A binder for this site faces a chemical problem: it must cover a broad patch of aliphatic and aromatic side chains while accommodating the charged and polar groups around it. The target is the response regulator rcp1 from Chloroflexota, and the binder is a 70-residue helical miniprotein.

Target sequence: MVTGKWRILVVEDDSDGQEVMATLLGHLNIATDIASDASEAEQFLSQSGDAYSAAIIDLALPDKDGWQVLAGILANPQTASLPCIAVTAFHTSKLREDAILAGFKAYFPKPIDGTRFLRELESIL

Starting binder: SLAREIRKLEDMLFYLPVLYQLVKRFYRASGNKSEELKAQLKQIKAMMFELQEELQEVKAELEAEEAAQQ

Backbone model:
Amino acid sequence: MVTGKWRILVVEDDSDGQEVMATLLGHLNIATDIASDASEAEQFLSQSGDAYSAAIIDLALPDKDGWQVLAGILANPQTASLPCIAVTAFHTSKLREDAILAGFKAYFPKPIDGTRFLRELESIL
Amino acid sequence: SLAREIRKLEDMLFYLPVLYQLVKRFYRASGNKSEELKAQLKQIKAMMFELQEELQEVKAELEAEEAAQQ
């Protein structure tokens, strides 16, 4: 049970994206480790993989590093149940299908229409 | 610059729905009972509304700045 603190692994190589994510999670009081590539993500996972509540992985990383991170998470029994979320600037319907089949729990293409998302949230309250 | 501010706001508005889905998943797993997770959902929703309004204001400011420099 998450009892007041939980930790998210973010895999994102762009420094502005890293800053945005650190800022948002900080405002929400959610602990974050930010990895710039697969090697760094794998180091975090090996040191404290059972401490993460979720992983947000950019699929636009070089050399398919986002897919490598997912595969490593799923192959390790200590992290296999970690929910992984894909984000990408280069959406195709095939990429979404491949991401879900590979084991991502959710897939978010950039950009998202934030106004439409907010209206949908209002309808469920 | 105003353009850079717009890009940062757009990135924040992209990630907030992702974070909302994550927190909602854990809230459901708690049986819809965690007050902390519920507060985080409300906070994310409030942040989205506030940042969307700020984005519209910065976009309008950029348009006015560009018009004044023609």
């Amino acid at each position: 049970m998450v009892t007041g603190k939980w930790r998210i692994l973010v895999v994102e190589d762009d420094s502005d994206g890293q800053e945005v994510m650190a800022t948002l999670l900080g405002h929400l009081n959610i602990a974050t480790d930010i990895a710039s590539d697969a090697s760094e993500a794998e180091q975090f996972l090996s040191q404290s993989g059972d401490a993460y509540s979720a992983a947000i992985i950019d699929l636009a990383l070089p050399d398919k590093d986002g897919w490598q991170v997912l595969a490593g998470i799923l192959a390790n029994p200590q992290t296999a149940s970690l929910p992984c979320i894909a984000v990408t600037a280069f959406h195709t319907s095939k990429l979404r299908e491949d991401a879900i089949l590979a084991g991502f729990k959710a897939y978010f293409p950039k950009p998202i229409d934030g106004t439409r998302f907010l209206r949908e949230l209002e309808s469920i309250l | 610059s105003l353009a850079r501010e717009i890009r940062k706001l757009e990135d924040m508005l992209f990630y907030l729905p992702v974070l909302y889905q994550l927190v909602k998943r854990f809230y459901r797993a708690s049986g819809n009972k965690s007050e902390e997770l519920k507060a985080q959902l409300k906070q994310i929703k409030a942040m989205m509304f506030e940042l969307q309004e700020e984005l519209q204001e910065v976009k309008a400011e950029l348009e006015a700045e560009e018009a004044a420099q023609q």

All structures and binding outcomes here are computed, with none measured at the bench. Each mutant is built on the working design, the best so far, and compared with it. Changed residues belong to the binder, and their contact partners to the target.

## Mutant 1

Pro17→Val + Val18→Tyr alters first-helix residues touching target Phe117 and Ile85/Phe108, respectively. Applied to this binder, the pair is predicted to be highly detrimental to binding. No reliable pose emerges; tyrosine may be too bulky against the target's strands.

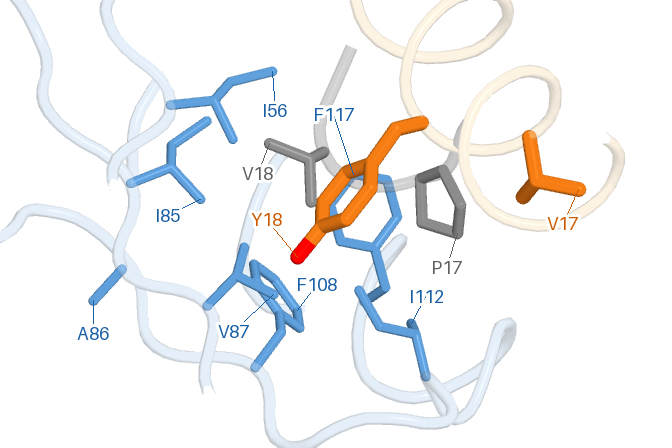
Val18→Tyr and Pro17→Val near target Ile85, Phe108 and Phe117, with old side chains gray, new ones orange and target residues blue. Dashes in these pictures mark polar contacts in a single prediction; the text follows the consensus of the predictions, so the two can differ.

## Mutant 2

Arg4→Glu + Val23→Asn + Arg25→His + Phe49→Tyr replaces a salt bridge to target Asp16, packing on Trp6, a glancing contact with Pro83 and packing on Leu118/Glu122, respectively. Against the working design, the prediction is worse. The pose is uncertain, but charge repulsion and lost hydrophobic surface could contribute.

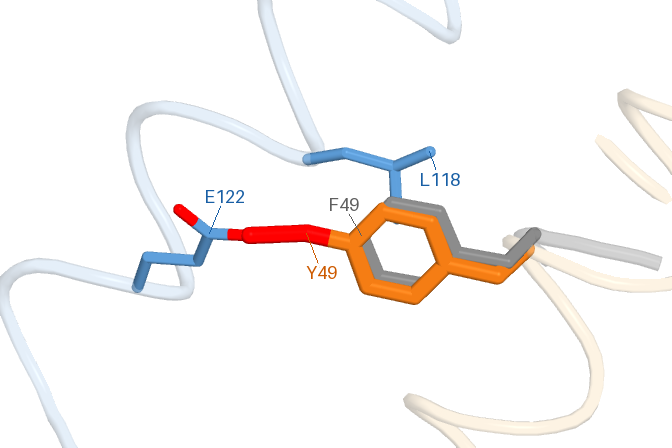
Phe49→Tyr beside target Leu118 and Glu122.

## Mutant 3

In Phe14→Gln + Val18→Met, the ring lies on target Val87, Phe108, Pro109, Lys110 and Ile112, and the valine on Ile85 and Phe108. With these changes, the binder is expected to bind more loosely. Met18 adds Ile56, but Gln14 touches only Lys110, Pro111 and Ile112, probably leaving hydrophobic surface poorly covered.

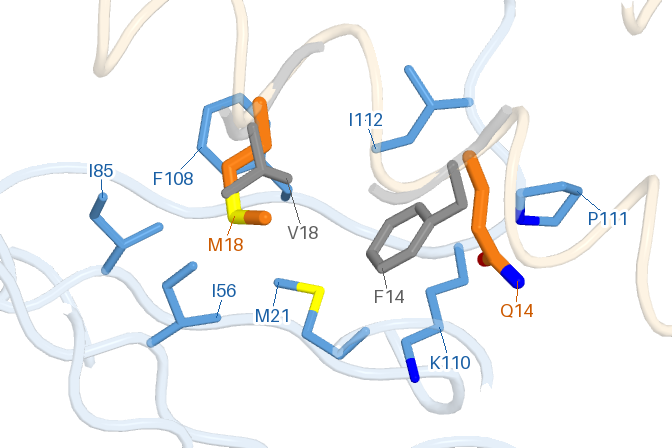
Phe14→Gln and Val18→Met near target Ile56, Phe108 and Lys110.

## Mutant 4

Leu19→Ile + Gln21→Asp changes residues resting on target Leu24/Leu25 and Phe108. This pair appears to favor binding in the model and is carried forward. Both keep their partners, while binder Val18 gains target Val87 and binder Arg25 hydrogen-bonds to the Lys105 backbone, suggesting a subtly better seating.

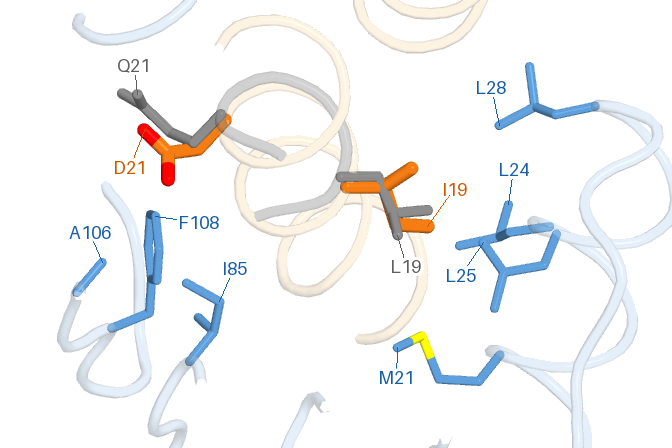
Leu19→Ile and Gln21→Asp with target Leu24, Leu25 and Phe108.

## Mutant 5

Leu16→Asn + Phe49→Asp puts polar groups where the binder packs on target Leu24 and Leu118/Glu122. The combination is predicted to be very harmful to binding. No dependable pose results; neither replacement suits a leucine surface, and aspartate may repel Glu122.

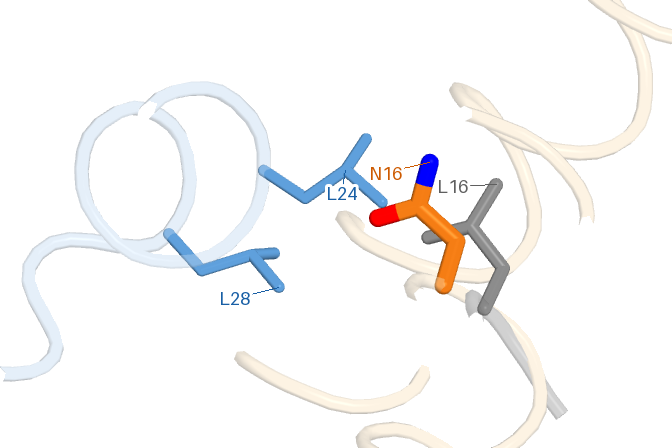
Leu16→Asn near target Leu24 and Leu28, with the mutant laid onto the earlier design's pose.

## Mutant 6

Ile19→Val + Gln40→Arg + Lys45→Arg + Phe49→Trp involves residues contacting target Leu24/Leu25, the Leu28 backbone, Leu121/Glu122 and Leu118/Glu122, respectively. The computed comparison comes out worse. Val19 loses Leu24, Arg40 packs on Leu28 without the former hydrogen bond, Arg45 shifts to Leu125, and Trp49 keeps only Leu118. Any of these could contribute.

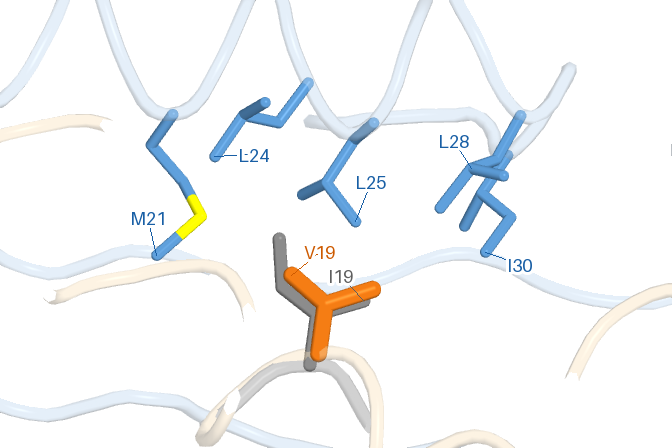
Ile19→Val near target Leu24 and Leu25.

## Mutant 7

In Asp11→Glu + Met47→Leu, the aspartate touches target Val20 and forms a salt bridge with Lys110, while the second-helix methionine covers His27 and Leu28. The resulting binder is predicted to hold the target more loosely. Glu11 loses the bridge and approaches the like-charged target Asp14, and Leu47 only grazes Leu24, so both charge and reach may matter.

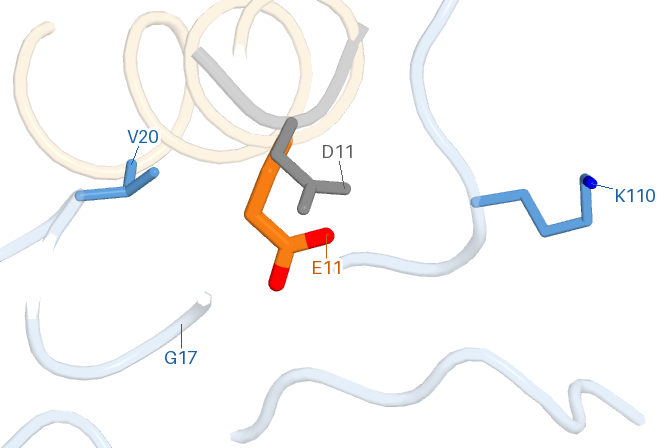
Asp11→Glu near target Val20 and Lys110.

## Mutant 8

Ile19→Val + Phe26→Tyr alters packing on target Leu24/Leu25 and on Trp6, Ser53, Ala54 and Pro83. Taken together, these appear to disfavor binding in the model. Tyr26 trades Ala54 for Val2 and hydrogen-bonds to the Ser53 backbone, but Val19 again loses Leu24. The shorter side chain is a plausible, unisolated cause.

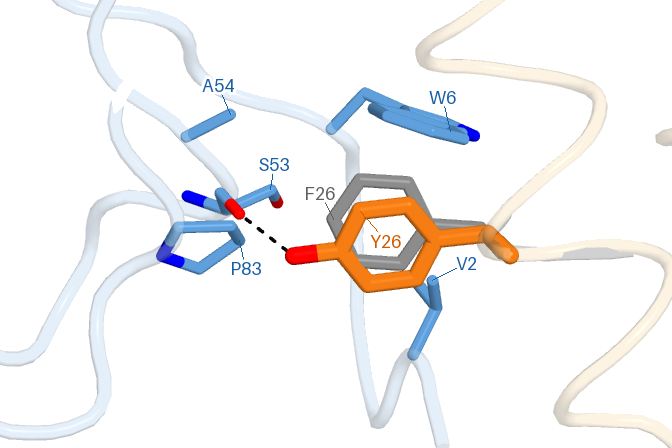
Phe26→Tyr with target Val2, Trp6, Ser53 and Pro83.

## Mutant 9

Leu16→Ile + Lys24→Ile changes a residue packed on target Leu24 and one brushing Ile124. The pair is predicted to be strongly detrimental to binding. Without a trustworthy pose, contacts offer no explanation, though isoleucine's branching near the backbone can be awkward in helices.

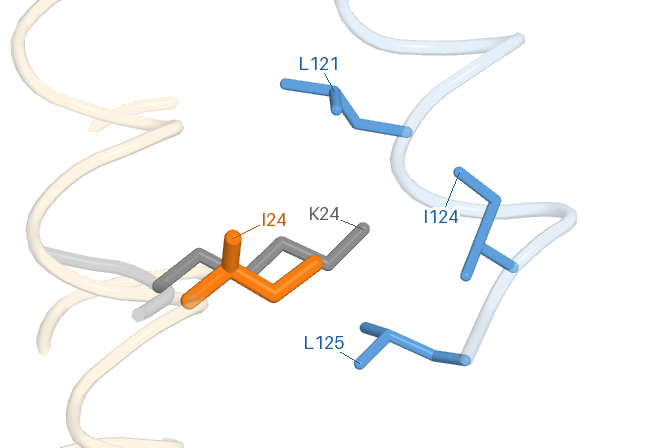
Lys24→Ile near target Leu121, Ile124 and Leu125.

## Mutant 10

In Leu22→Ile + Gln40→Ile, the leucine sits among target Trp6, Ile8, Ala54 and Ile56, and the glutamine hydrogen-bonds to the Leu28 backbone. The prediction is better, making this the working design. Ile22 exchanges Trp6 for Ile85, while Ile40 hardly reaches Leu28. Isoleucine's shape may fit the target's strands better, although the changes are not tested separately.

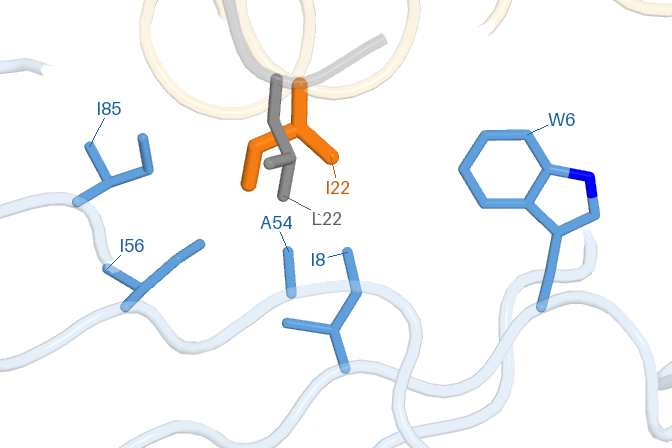
Leu22→Ile among target Ile8, Ala54, Ile56 and Ile85.

## Mutant 11

Phe14→Glu + Arg25→Val replaces the ring on the target's Val87/Phe108 patch and the arginine bonded to the Lys105 backbone. With both adopted, the binder is expected to bind far more loosely. No pose is reliable; charge probably suits that patch poorly, and valine's side chain cannot hydrogen-bond.

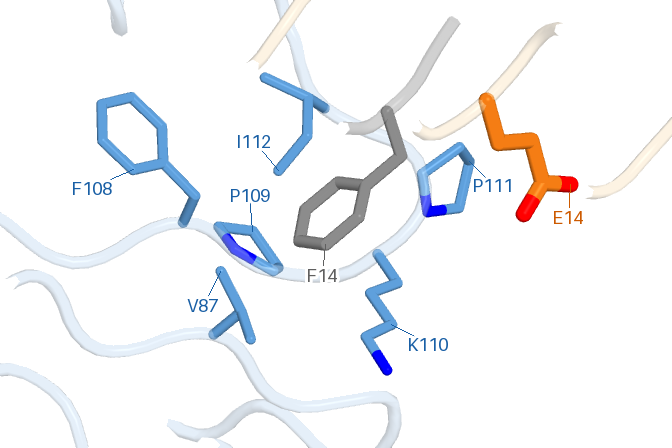
Phe14→Glu near target Val87, Phe108 and Lys110.

## Mutant 12

Phe14→Glu + Arg25→Tyr revisits the same contacts, with an aromatic at position 25. This pair appears to disfavor binding strongly in the model. Glu14 touches only target Pro111, and Tyr25 finds no stable partner, so two likely anchors disappear together.

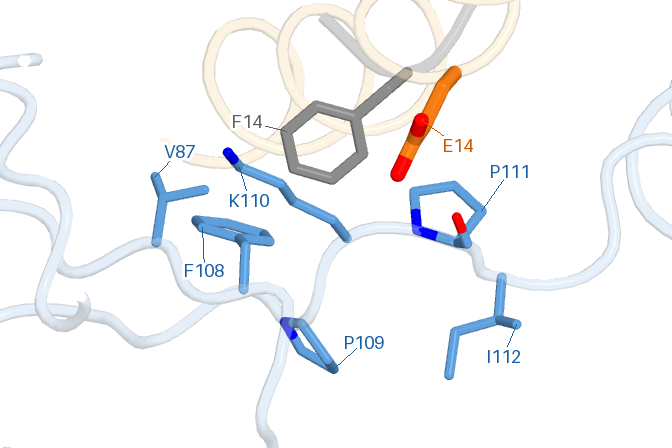
Phe14→Glu near target Phe108, Pro109 and Pro111.

## Mutant 13

Tyr20→Ile + Arg25→Glu changes the residues contacting target Leu121 and Lys105. Applied here, the pair is predicted to be severely detrimental to binding. Ile20 retains Leu121, but Glu25 makes no lasting contact, and binder Tyr15 loses its hydrogen bond to target Glu12. Glutamate cannot donate to a backbone carbonyl as arginine can, which may outweigh any attraction to lysine.

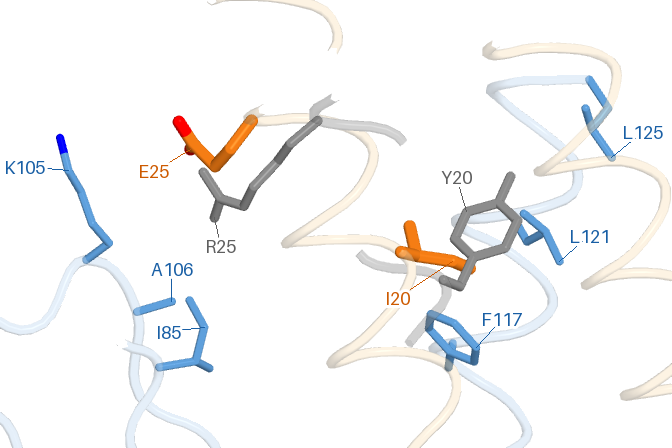
Tyr20→Ile and Arg25→Glu near target Leu121 and Lys105.

## Mutant 14

In Lys8→Arg + Phe26→His, the lysine skims target Glu19 and Val20, and the ring packs on Trp6 and Ser53. The computed result is better, and both changes stay. Arg8 remains peripheral, while His26 keeps the packing and hydrogen-bonds to the Ser53 backbone. That bond may help, though Tyr26 also makes it in a mutant that fares worse.

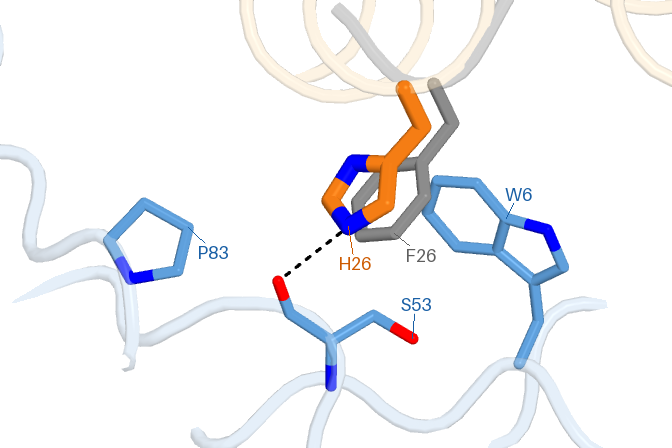
Phe26→His beside target Trp6, Ser53 and Pro83.

## Mutant 15

Asp11→Leu + Pro17→Gln + Gln52→Phe + Gln56→Met replaces residues on target Val20 and Ile112/Phe117, plus two second-helix glutamines with little or no contact. The binder is now predicted to bind more tightly, and all four are kept.

Leu11 packs on target Asp16 and Val20, Gln17 on Leu121, Phe52 on Leu118, Leu121, Glu122 and Leu125, and Met56 on Leu118. Binder Glu10 and Leu13 also reach Phe117. Wider coverage of the target's last helix is a likely reason, perhaps aided by removing a helix-distorting proline.

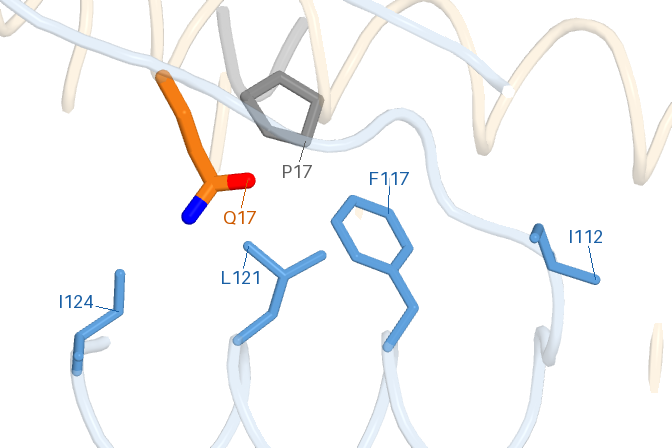
Pro17→Gln near target Ile112, Phe117 and Leu121.

## Mutant 16

Leu16→Ile + His26→Thr + Glu36→Val + Met47→Leu alters contacts with target Leu24, Trp6/Ser53, Thr3/Gly4 and His27/Leu28, respectively. As a set, these appear to disfavor binding greatly in the model. Ile16 keeps Leu24, but Thr26 retains only Trp6, Val36 swaps hydrogen bonds for packing on Val2, and Leu47 again merely brushes Leu24. The losses probably accumulate.

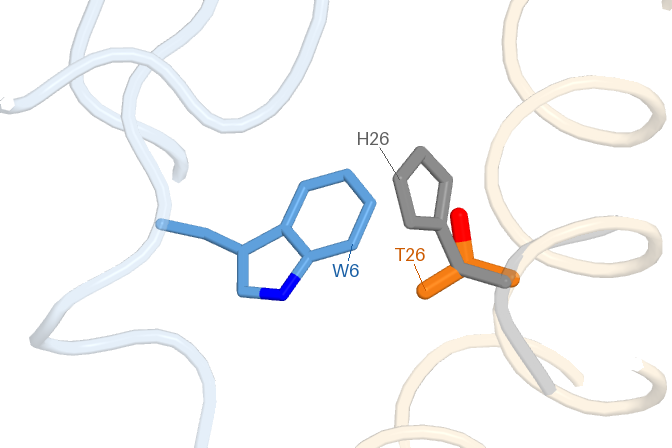
His26→Thr beside target Trp6, with the old binder laid onto the new pose.

## Mutant 17

In Glu5→Arg + Gln43→Lys, the glutamate has no regular partner, while the glutamine packs on target Leu28 and hydrogen-bonds to the His27 backbone. The pair is predicted to be about neutral for binding and is not kept. Arg5 remains unengaged, and Lys43 preserves both interactions, presumably as another long hydrogen-bond donor.

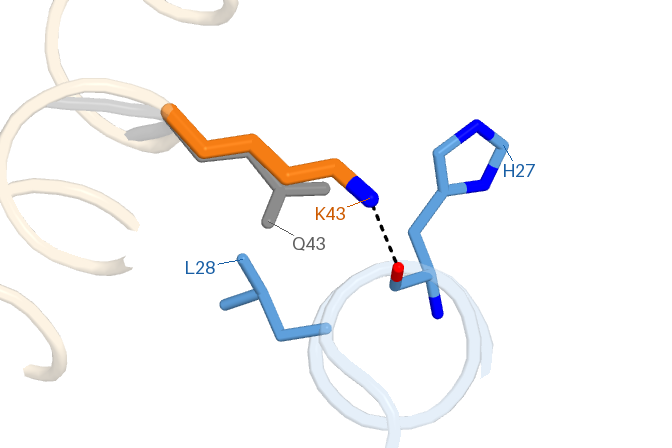
Gln43→Lys beside target His27 and Leu28.

## Mutant 18

Glu36→Lys + Gln43→Lys repeats that lysine and replaces the glutamate bonded to target Thr3 and the Gly4 backbone. The prediction is roughly equivalent, so the working design stands. Lys43 behaves as before, and Lys36 touches Thr3 without either hydrogen bond, suggesting that those bonds contribute little.

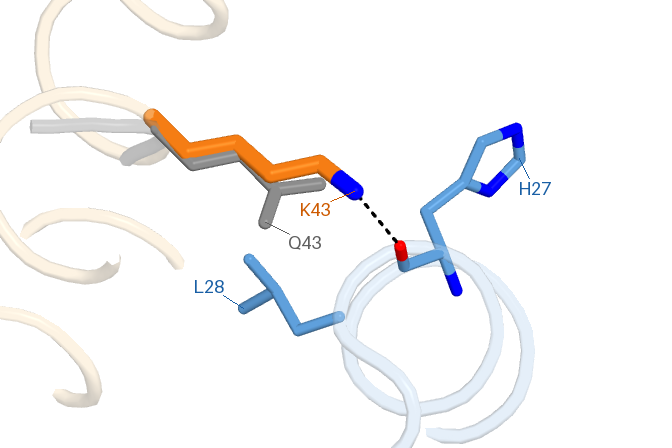
Gln43→Lys with target His27 and Leu28.

## Mutant 19

In Tyr15→Gln + Asp21→Pro, the tyrosine hydrogen-bonds to target Glu12 and covers Val20 and Met21, while the aspartate rests on Phe108. This binder is expected to bind much more loosely. Gln15 keeps the packing but bonds to the Gly17 and Met21 backbone instead, and Pro21 scarcely meets Phe108. Binder Arg25 and His26 lose their hydrogen bonds, possibly because proline distorts the helix.

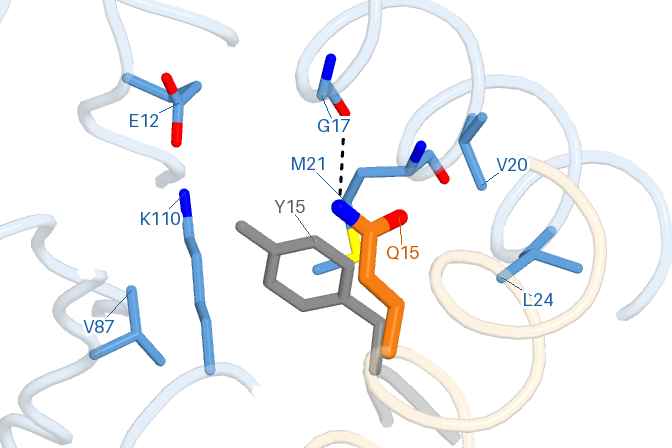
Tyr15→Gln near target Glu12, Gly17, Val20 and Met21.

## What the target wants

The best design is mutant 15, which also carries the changes from mutants 4, 10 and 14. It is predicted to bind far better than the start, with a confidently modelled interface.

Final binder: SLAREIRRLELMLFYLQVIYDIVKRHYRASGNKSEELKAILKQIKAMMFELFEELMEVKAELEAEEAAQQ

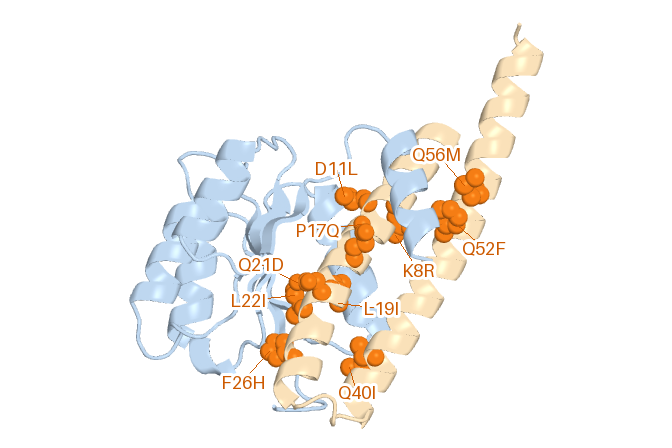
The whole final complex, with the target pale blue, the binder pale orange and side chains that differ from the start as orange spheres.

The predictions favor a hydrophobic core on the binder's first helix: Phe14 over target Val87 and Phe108, a compact Val18, Leu16 and Ile19 against Leu24, and Ile22 on the strands. On the second helix, they favor a flexible Met47 over His27 and Leu28, with Phe52 and Met56 covering the Leu118 region.

Around this core, they favor hydrogen-bond donors: binder Tyr15 to target Glu12, Arg25 to the Lys105 backbone and His26 to the Ser53 backbone. Binder positions 5, 36 and 43 look more tolerant.

Because changes always come in groups, individual preferences remain inferences. The predictions argue against polar residues at binder positions 14 and 16, isoleucine at 16, bulk at 18, a shorter side chain at 19, proline at 21, leucine at 47 and losing the arginine at 25.